A site that interleaves charged and nonpolar side chains poses a mixed chemical problem: a binder must cover the nonpolar surface without stranding a charge away from water or beside another of the same sign. The target, a thioesterase from Streptosporangium carneum, presented such a site, a largely helical stretch of leucines, histidines, arginines and acidic residues with adjoining loops and strand. The binder was an antibody Fv.

Target sequence: MSDTRRHVFLRAVRFADVDSQGHVNNVRFFDYLEDARLEMFHLDLHREGETPFSGLVVARHEIDYRRPLTFRADPVRVESWVTEIKPVKFTLGYEIRDDETTFVRARSVLVAYNVERATPRRLEQHELDYLGRFLIAA

Starting design: VH: EVKLQESGPGLVAPSQSLSITCTVSGFSLTSYGVNWVRQPPGKGLEWLGMIFWNGKTYYNSALKSRLSISKDNSKSQVFLKMNSLQTDDTARYYCARALGKGYEDETSYWGQGTSVTVSS VL: DIELTQSPASLAVSLGQRATISCRASKSLGELEGRLMFWYQQKPGQPPKLLIYLIKNRASGVPDRFWGSGSGTDFTLNIHPVEEEDAATYYCQHPYNLRATFGAGTKLEIK

Computed backbone of the complex, before any changes:
């Protein structure tokens, strides 16, 4: 069954991500999640000629390290979805995986800010519509 | 092999309109957007605007009232039109393919540019 | 809109030494969207060429002596060691709100 409500980002495993044990360093997985958010909320929207999000700030991360990820030529998938939408924030779920293995499961709470005022702002309708495309209720 | 090539009039009188055609090959205009950038002699790069794969357009706010960008997907051509030219519109005009998805796009593609002189 | 201020406007550097070129945004960029910083190299008579994307990643074929860094409002391009072929003008660029803003450029000359 296709899950078209998940955003899929293909991320290379870089040599610099890997520690002396041959595994991606646990701290580096936050970079994978951030790269996925950059793709989902800025680059994909930019390519579509749609207004990108601005001022998204992570308020909370939760991450489970399920299996070691080793260096490999093939990229991994960072799959992202929305579990909850509030007026000024929303929650993302993530998996870093391939067809066989889930390496990481995570979630993040993201708050929308007005960058110049440095204050929380309401999500705009076009942002709510975009988030709704990926909404998978927990 | 991705290529872009600009074709324009060379010399234009003040107050007239400029039309430049960007002909592309090696990619589809239904998959990529195109930027327009100009460079006055001895000066820096100035972004003019872009047209996205879906036909949406965005323009430099200082020039918006004088600019129009359009395309013909079947002819692989993108068009820049600028009205009410003045001598300070003299520049080399470039078209460039928009950068690709994520970090996978390791190369940008620009045309060689076409020189436009606005002079009576 | 956003402005990018490059410094210095021109720079003369001896072969083998380091060149450092700065790009400063007129507004604080959001933490995530601030990652969208690009560097271009333009040699005389040629179109610009992408050098660095997303602050620090080298485009295809770009040698290791080029590297970028930065965050917030302040970004840098470094070249070390400088070689003769590096004589060019360098531009930073950020696609703010569906627009592409370029810095004014920094001309690098070899002493």
């Amino acid at each position: 069954m296709s899950d078209t409500r998940r955003h899929v980002f293909l991320r290379a495993v870089r040599f610099a991500d890997v520690d002396s044990q041959g595994h991606v360093n646990n701290v580096r997985f936050f970079d994978y999640l951030e790269d996925a958010r950059l793709e989902m909320f800025h680059l994909d929207l930019h390519r579509e000629g749609e207004t990108p999000f601005s001022g998204l700030v992570v308020a909370r991360h939760e991450i489970d390290y399920r299996r070691p990820l080793t260096f490999r030529a093939d990229p991994v998938r960072v799959e992202s979805w929305v579990t909850e939408i509030k007026p000024v924030k929303f929650t993302l779920g993530y998996e870093i995986r391939d067809d066989e293995t889930t390496f990481v499961r995570a979630r993040s709470v993201l708050v929308a800010y007005n960058v110049e005022r440095a204050t929380p702002r309401r999500l705009e309708q076009h942002e709510l519509d975009y988030l709704g495309r990926f909404l998978i209720a927990a | 092999e991705v290529k872009l090539q600009e074709s324009g009039p060379g010399l234009v009188a003040p107050s007239q309109s400029l039309s430049i055609t960007c002909t592309v090959s090696g990619f589809s205009l239904t998959s990529y957007g195109v930027n327009w950038v100009r460079q006055p002699p001895g000066k820096g790069l100035e972004w003019l605007g872009m047209i996205f794969w879906n036909g949406k357009t965005y323009y430099n706010s200082a020039l918006k009232s004088r600019l129009s960008i359009s395309k013909d997907n079947s002819k692989s051509q993108v068009f820049l039109k600028m009205n009410s030219l003045q001598t300070d519109d003299t520049a080399r005009y470039y078209c460039a393919r928009a950068l690709g998805k994520g970090y996978e796009d390791e190369t940008s593609y620009w045309g060689q540019g076409t020189s436009v002189t606005v002079s009576s | 809109d956003i402005e990018l201020t490059q410094s210095p406007a021109s720079l003369a550097v001896s072969l083998g030494q380091r060149a450092t070129i700065s790009c400063r945004a007129s507004k604080s960029l959001g933490e995530l969207e601030g990652r969208l910083m690009f560097w271009y190299q333009q040699k005389p008579g040629q179109p610009p060429k992408l050098l660095i994307y997303l602050i620090k990643n080298r485009a295809s074929g770009v040698p290791d002596r080029f590297w970028g860094s930065g965050s917030g409002t302040d970004f840098t391009l470094n070249i070390h060691p400088v070689e003769e072929e590096d004589a060019a003008t360098y531009y930073c660029q950020h696609p703010y709100n569906l627009r592409a803003t370029f810095g004014a450029g920094t001309k690098l000359e070899i002493k």

All structures and binding changes were computed rather than measured, and reflect how each variant's predicted interface was rated. Numbering runs sequentially along each chain and follows no antibody scheme. Binder residues are marked VH or VL, and unmarked residues belong to the target. Each variant was built on and compared with the reference, the best design up to that point.

## Variant 1: VL Ile55→Leu

VL Ile55→Leu rendered the binder more potent in predicted binding. Neither isomer made steady contact with the target from this CDR-L2 position, and the salt bridge from VL Lys27 to Glu116 was lost, so the contacts did not explain the gain. The variant became the reference.

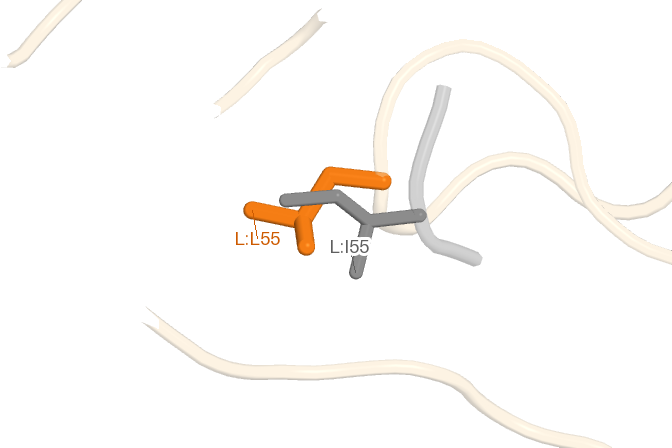
VL Ile55→Leu, with the old side chain gray and the new one orange; target residues, blue in close-ups, are too distant to appear. Here and below, any dashes link polar atoms that lie close in one sampled model; some don't hold up in repeat predictions, and the text doesn't count them.

## Variant 2: VH Trp53→Lys + VH Tyr58→Lys

VH Trp53→Lys + VH Tyr58→Lys read as a probable gain in modelled affinity. In CDR-H2, the tryptophan had rested against Glu48, hydrogen-bonding to it and to the Arg47 backbone, whereas VH Lys53 formed a salt bridge with Glu48. VH Lys58 gave up the tyrosine's hydrogen bond to the Gly49 backbone and found no stable partner, while VH Phe52 lost contact with Arg47. Charge pairing plausibly outweighed these losses, but neither mutation was tested alone. Both were carried forward.

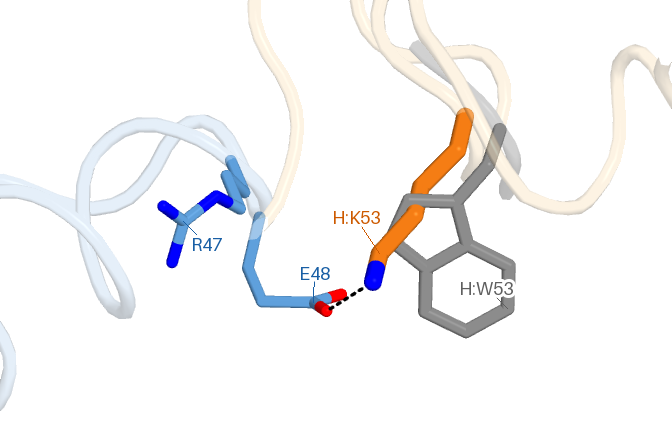
VH Trp53→Lys beside target Arg47 and Glu48.

## Variant 3: VL Leu36→Pro

Under VL Leu36→Pro, predicted binding was far worse. The CDR-L1 leucine had nestled against Leu38, His42 and Leu43, and proline kept none of these contacts. VL Tyr96 gained contact with His46, but VL Leu98 lost it, VL Leu32 left Glu34, and VH Lys56 left Gly49. Proline probably both uncovered a nonpolar patch and distorted the loop through its constrained backbone. The mutation was dropped.

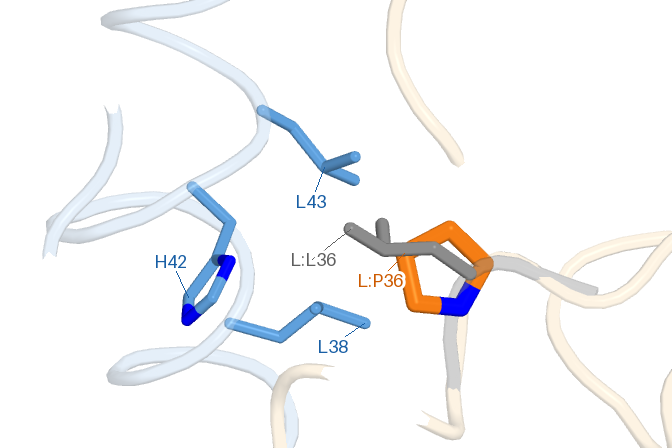
VL Leu36→Pro with target Leu38, His42 and Leu43.

## Variant 4: VL Glu31→Asp

VL Glu31→Asp left the binder about equally potent in the prediction. The CDR-L1 glutamate had sat near the likewise negative Glu34, while the shorter aspartate made no lasting contact. Any relief from repulsion may have been offset as VL Leu32 lost contact with Leu38. The reference was retained.

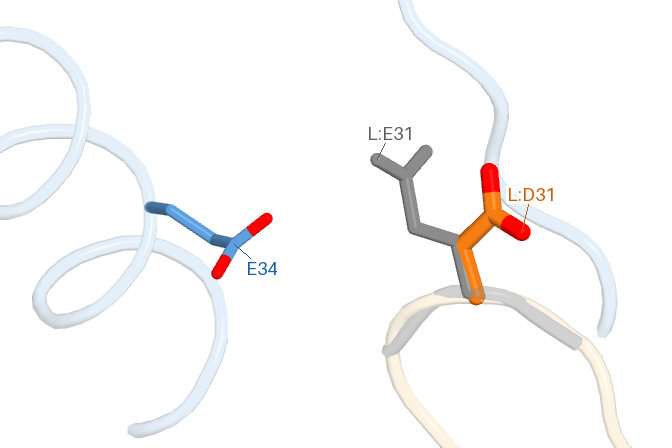
VL Glu31→Asp near target Glu34.

## Variant 5: VH Phe52→Ser

VH Phe52→Ser probably made no real difference to computed affinity. The CDR-H2 ring had lain against His46 and Gly49, whereas serine touched Glu48 and hydrogen-bonded to its backbone. The VH Leu99 backbone gained a hydrogen bond to Arg47, but VH Lys53 and VH Asn54 lost their bonds to Glu48. The exchanges apparently balanced, and the phenylalanine stayed.

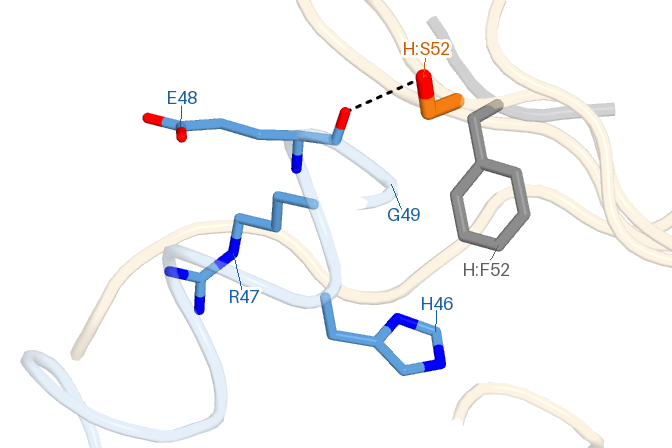
VH Phe52→Ser with target His46, Arg47, Glu48 and Gly49.

## Variant 6: VL Arg35→Lys

With VL Arg35→Lys, modelled binding was essentially unaffected. The CDR-L1 arginine had formed salt bridges with Glu34 and Asp35 while lying against Leu38. Lysine kept the Glu34 bridge and the Leu38 contact, suggesting that a long, positive side chain sufficed even without Asp35. The mutation was not adopted.

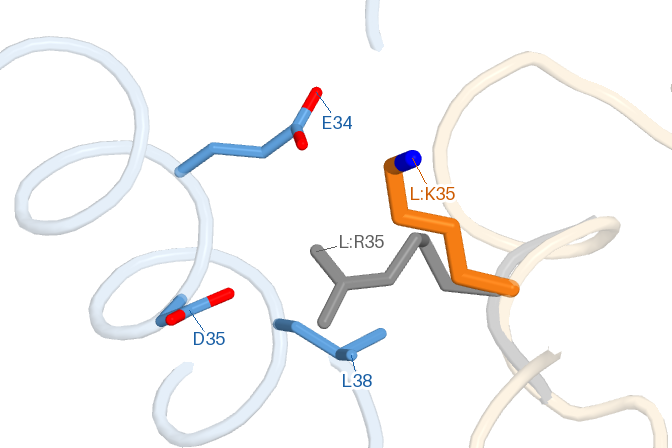
VL Arg35→Lys with target Glu34, Asp35 and Leu38.

## Variant 7: VH Gly102→Glu + VL Leu32→Arg

VH Gly102→Glu + VL Leu32→Arg rendered the binder far less potent in predicted binding. In CDR-H3, glutamate lost the glycine's backbone hydrogen bond to Glu39. In CDR-L1, leucine had fitted among Glu34, Arg37, Leu38 and His42. Arginine still touched Leu38 and hydrogen-bonded to the Leu56 backbone, but brought its positive charge close to Arg37. VL Glu33 also lost contact with His42. Repulsion was a plausible cause, although this variant could not separate the mutations. Neither was kept.

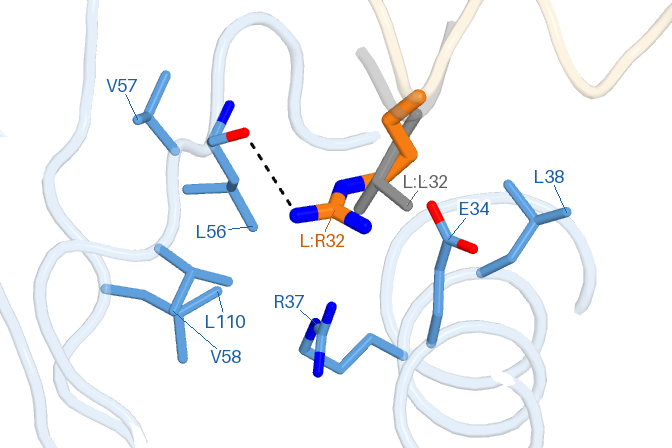
VL Leu32→Arg among target residues including Glu34, Arg37, Leu38 and Leu56.

## Variant 8: VL Ser28→Tyr

The prediction for VL Ser28→Tyr suggested no real change in affinity. The CDR-L1 serine had only grazed Val115, and the larger tyrosine settled against it. This added contact apparently contributed little, and the reference stood.

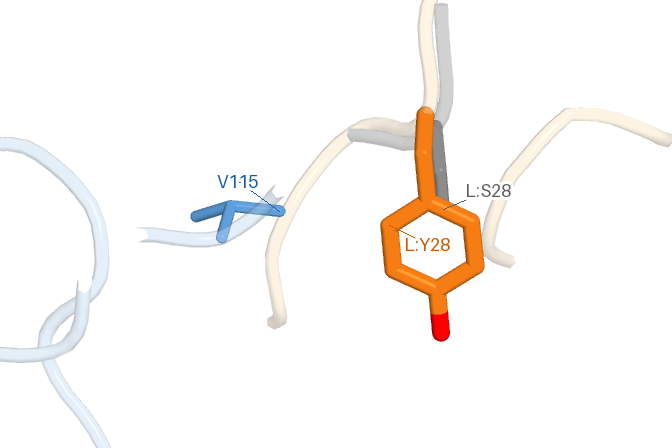
VL Ser28→Tyr beside target Val115.

## Variant 9: VH Gly100→Asp

Under VH Gly100→Asp, computed binding was about the same. The CDR-H3 aspartate preserved the backbone hydrogen bond to Arg47 and added a salt bridge to it. VH Tyr103 gained contacts with Arg14 and Asp35, while VL Leu36 left Leu43. The cost of stripping water from the new charge may have cancelled the gains. Glycine was retained.

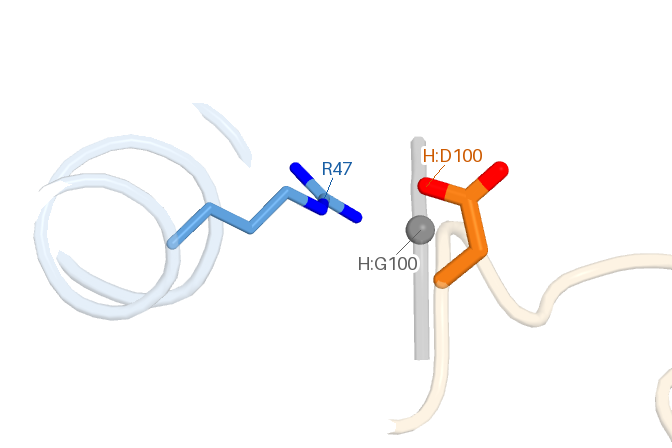
VH Gly100→Asp beside target Arg47.

## Variant 10: VH Tyr103→Ser

VH Tyr103→Ser made the binder neither more nor less potent, as modelled. The CDR-H3 tyrosine had leaned on Leu10, and serine made no persistent contact, so the ring seemed dispensable. The reference was unchanged.

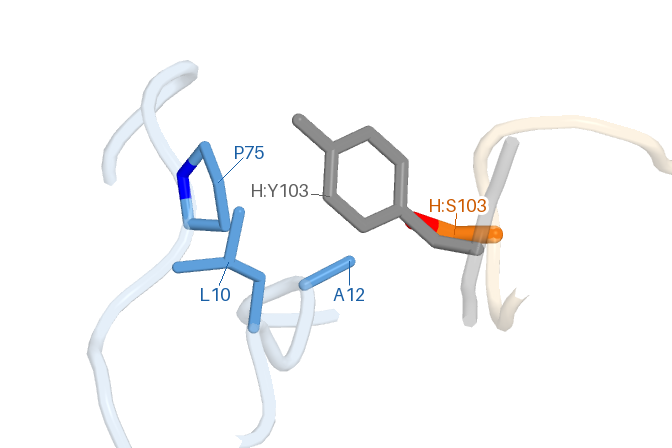
VH Tyr103→Ser with target Leu10, Ala12 and Pro75.

## Variant 11: VL Pro95→Ile

VL Pro95→Ile registered as a likely gain in predicted affinity. The CDR-L3 proline had rested against His46, which isoleucine only brushed. VL Leu32 also lost contact with Glu34, and VL Leu36 with Leu43. These losses did not account for the gain, though removing proline's constraint may have let the loop settle differently. The variant became the reference.

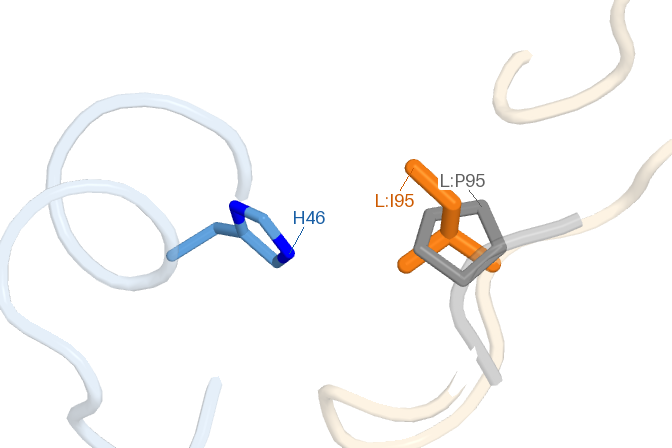
VL Pro95→Ile beside target His46.

## Variant 12: VH Lys53→Arg

With VH Lys53→Arg, expected binding was essentially unchanged. Both side chains formed a salt bridge with Glu48, suggesting that either cation served in CDR-H2. VH Lys101 gained a salt bridge with Asp44 but also approached the positive Arg47. Lysine was kept.

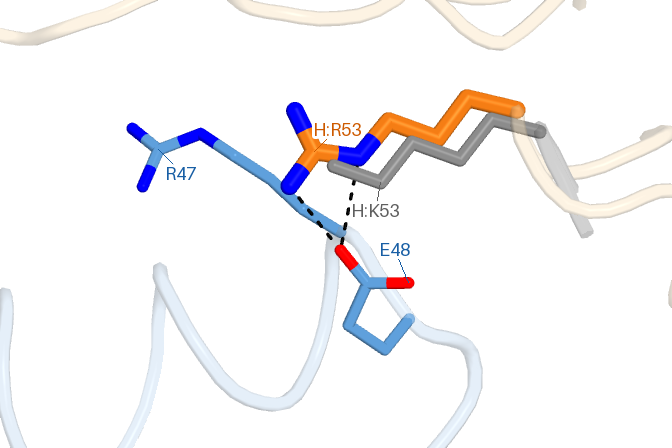
VH Lys53→Arg with target Arg47 and Glu48.

## Variant 13: VH Gly102→Arg

VH Gly102→Arg left predicted binding potency about where it was. In this reference the CDR-H3 glycine only skimmed Glu39 and Arg47, and arginine found no steady partner, perhaps remaining in solvent. It was not carried forward.

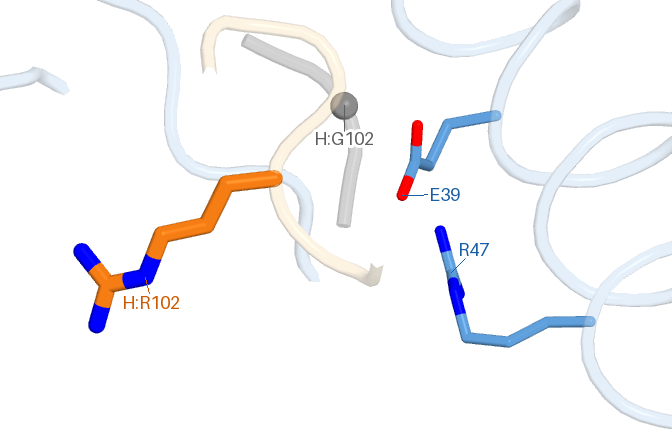
VH Gly102→Arg with target Glu39 and Arg47.

## Variant 14: VL Leu32→Arg

VL Leu32→Arg pointed to a large loss in modelled affinity. The leucine's close fit against Arg37, Leu38 and His42 gave way to a positive charge beside Arg37, and VL Glu33 again left His42. Added contacts from VH Phe52 and VH Lys53 to Glu48 did not compensate. This mutation was thus damaging on its own, probably through repulsion and lost nonpolar contact, and could account for variant 7. The separate effect of VH Gly102→Glu remained unknown. The reference was retained.

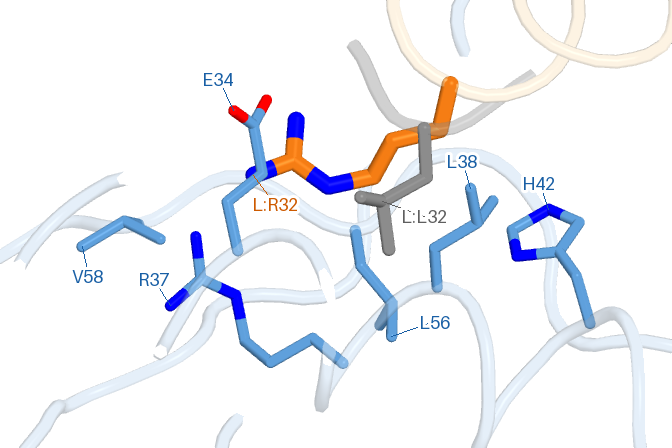
VL Leu32→Arg among target residues including Glu34, Arg37, Leu38 and His42.

## Final design

The best design was variant 11, which combined VH Trp53→Lys + VH Tyr58→Lys + VL Ile55→Leu + VL Pro95→Ile. It was predicted to bind far better than the starting design, and its interface was modelled with confidence.

Final sequence: VH: EVKLQESGPGLVAPSQSLSITCTVSGFSLTSYGVNWVRQPPGKGLEWLGMIFKNGKTKYNSALKSRLSISKDNSKSQVFLKMNSLQTDDTARYYCARALGKGYEDETSYWGQGTSVTVSS VL: DIELTQSPASLAVSLGQRATISCRASKSLGELEGRLMFWYQQKPGQPPKLLIYLLKNRASGVPDRFWGSGSGTDFTLNIHPVEEEDAATYYCQHIYNLRATFGAGTKLEIK

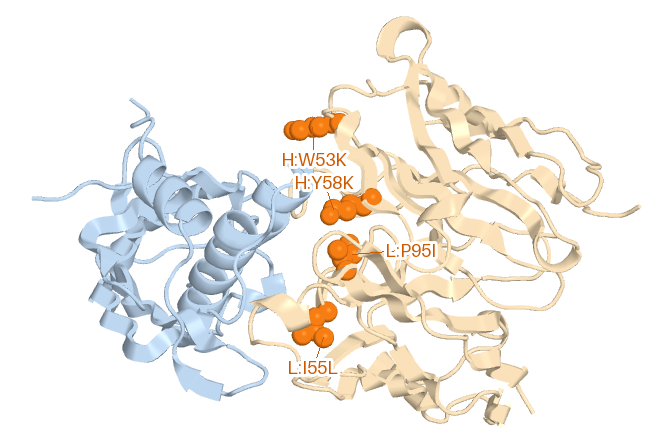
The final complex, with the target pale blue, the binder pale orange and the side chains that differ from the start as orange spheres.

The predictions favored leucine at VL 32 and VL 36, covering the surface around Leu38 and His42. Around this patch, they were compatible with either lysine or arginine at VL 35, facing Glu34, and at VH 53, facing Glu48. VH Lys56 paired with Glu50 and VL Leu98 lay over His46 and the following loop, though neither was varied. The predictions also favored VL Leu55 and VL Ile95, for reasons the contacts did not reveal, and VH Lys53 with VH Lys58 as a pair.

Extra contacts from VL 28 or VH 100 brought no predicted benefit, and serine was tolerated at VH 52 and VH 103. The changes to avoid, according to the predictions, both lay in CDR-L1: arginine at VL 32, beside Arg37, and proline in place of VL Leu36.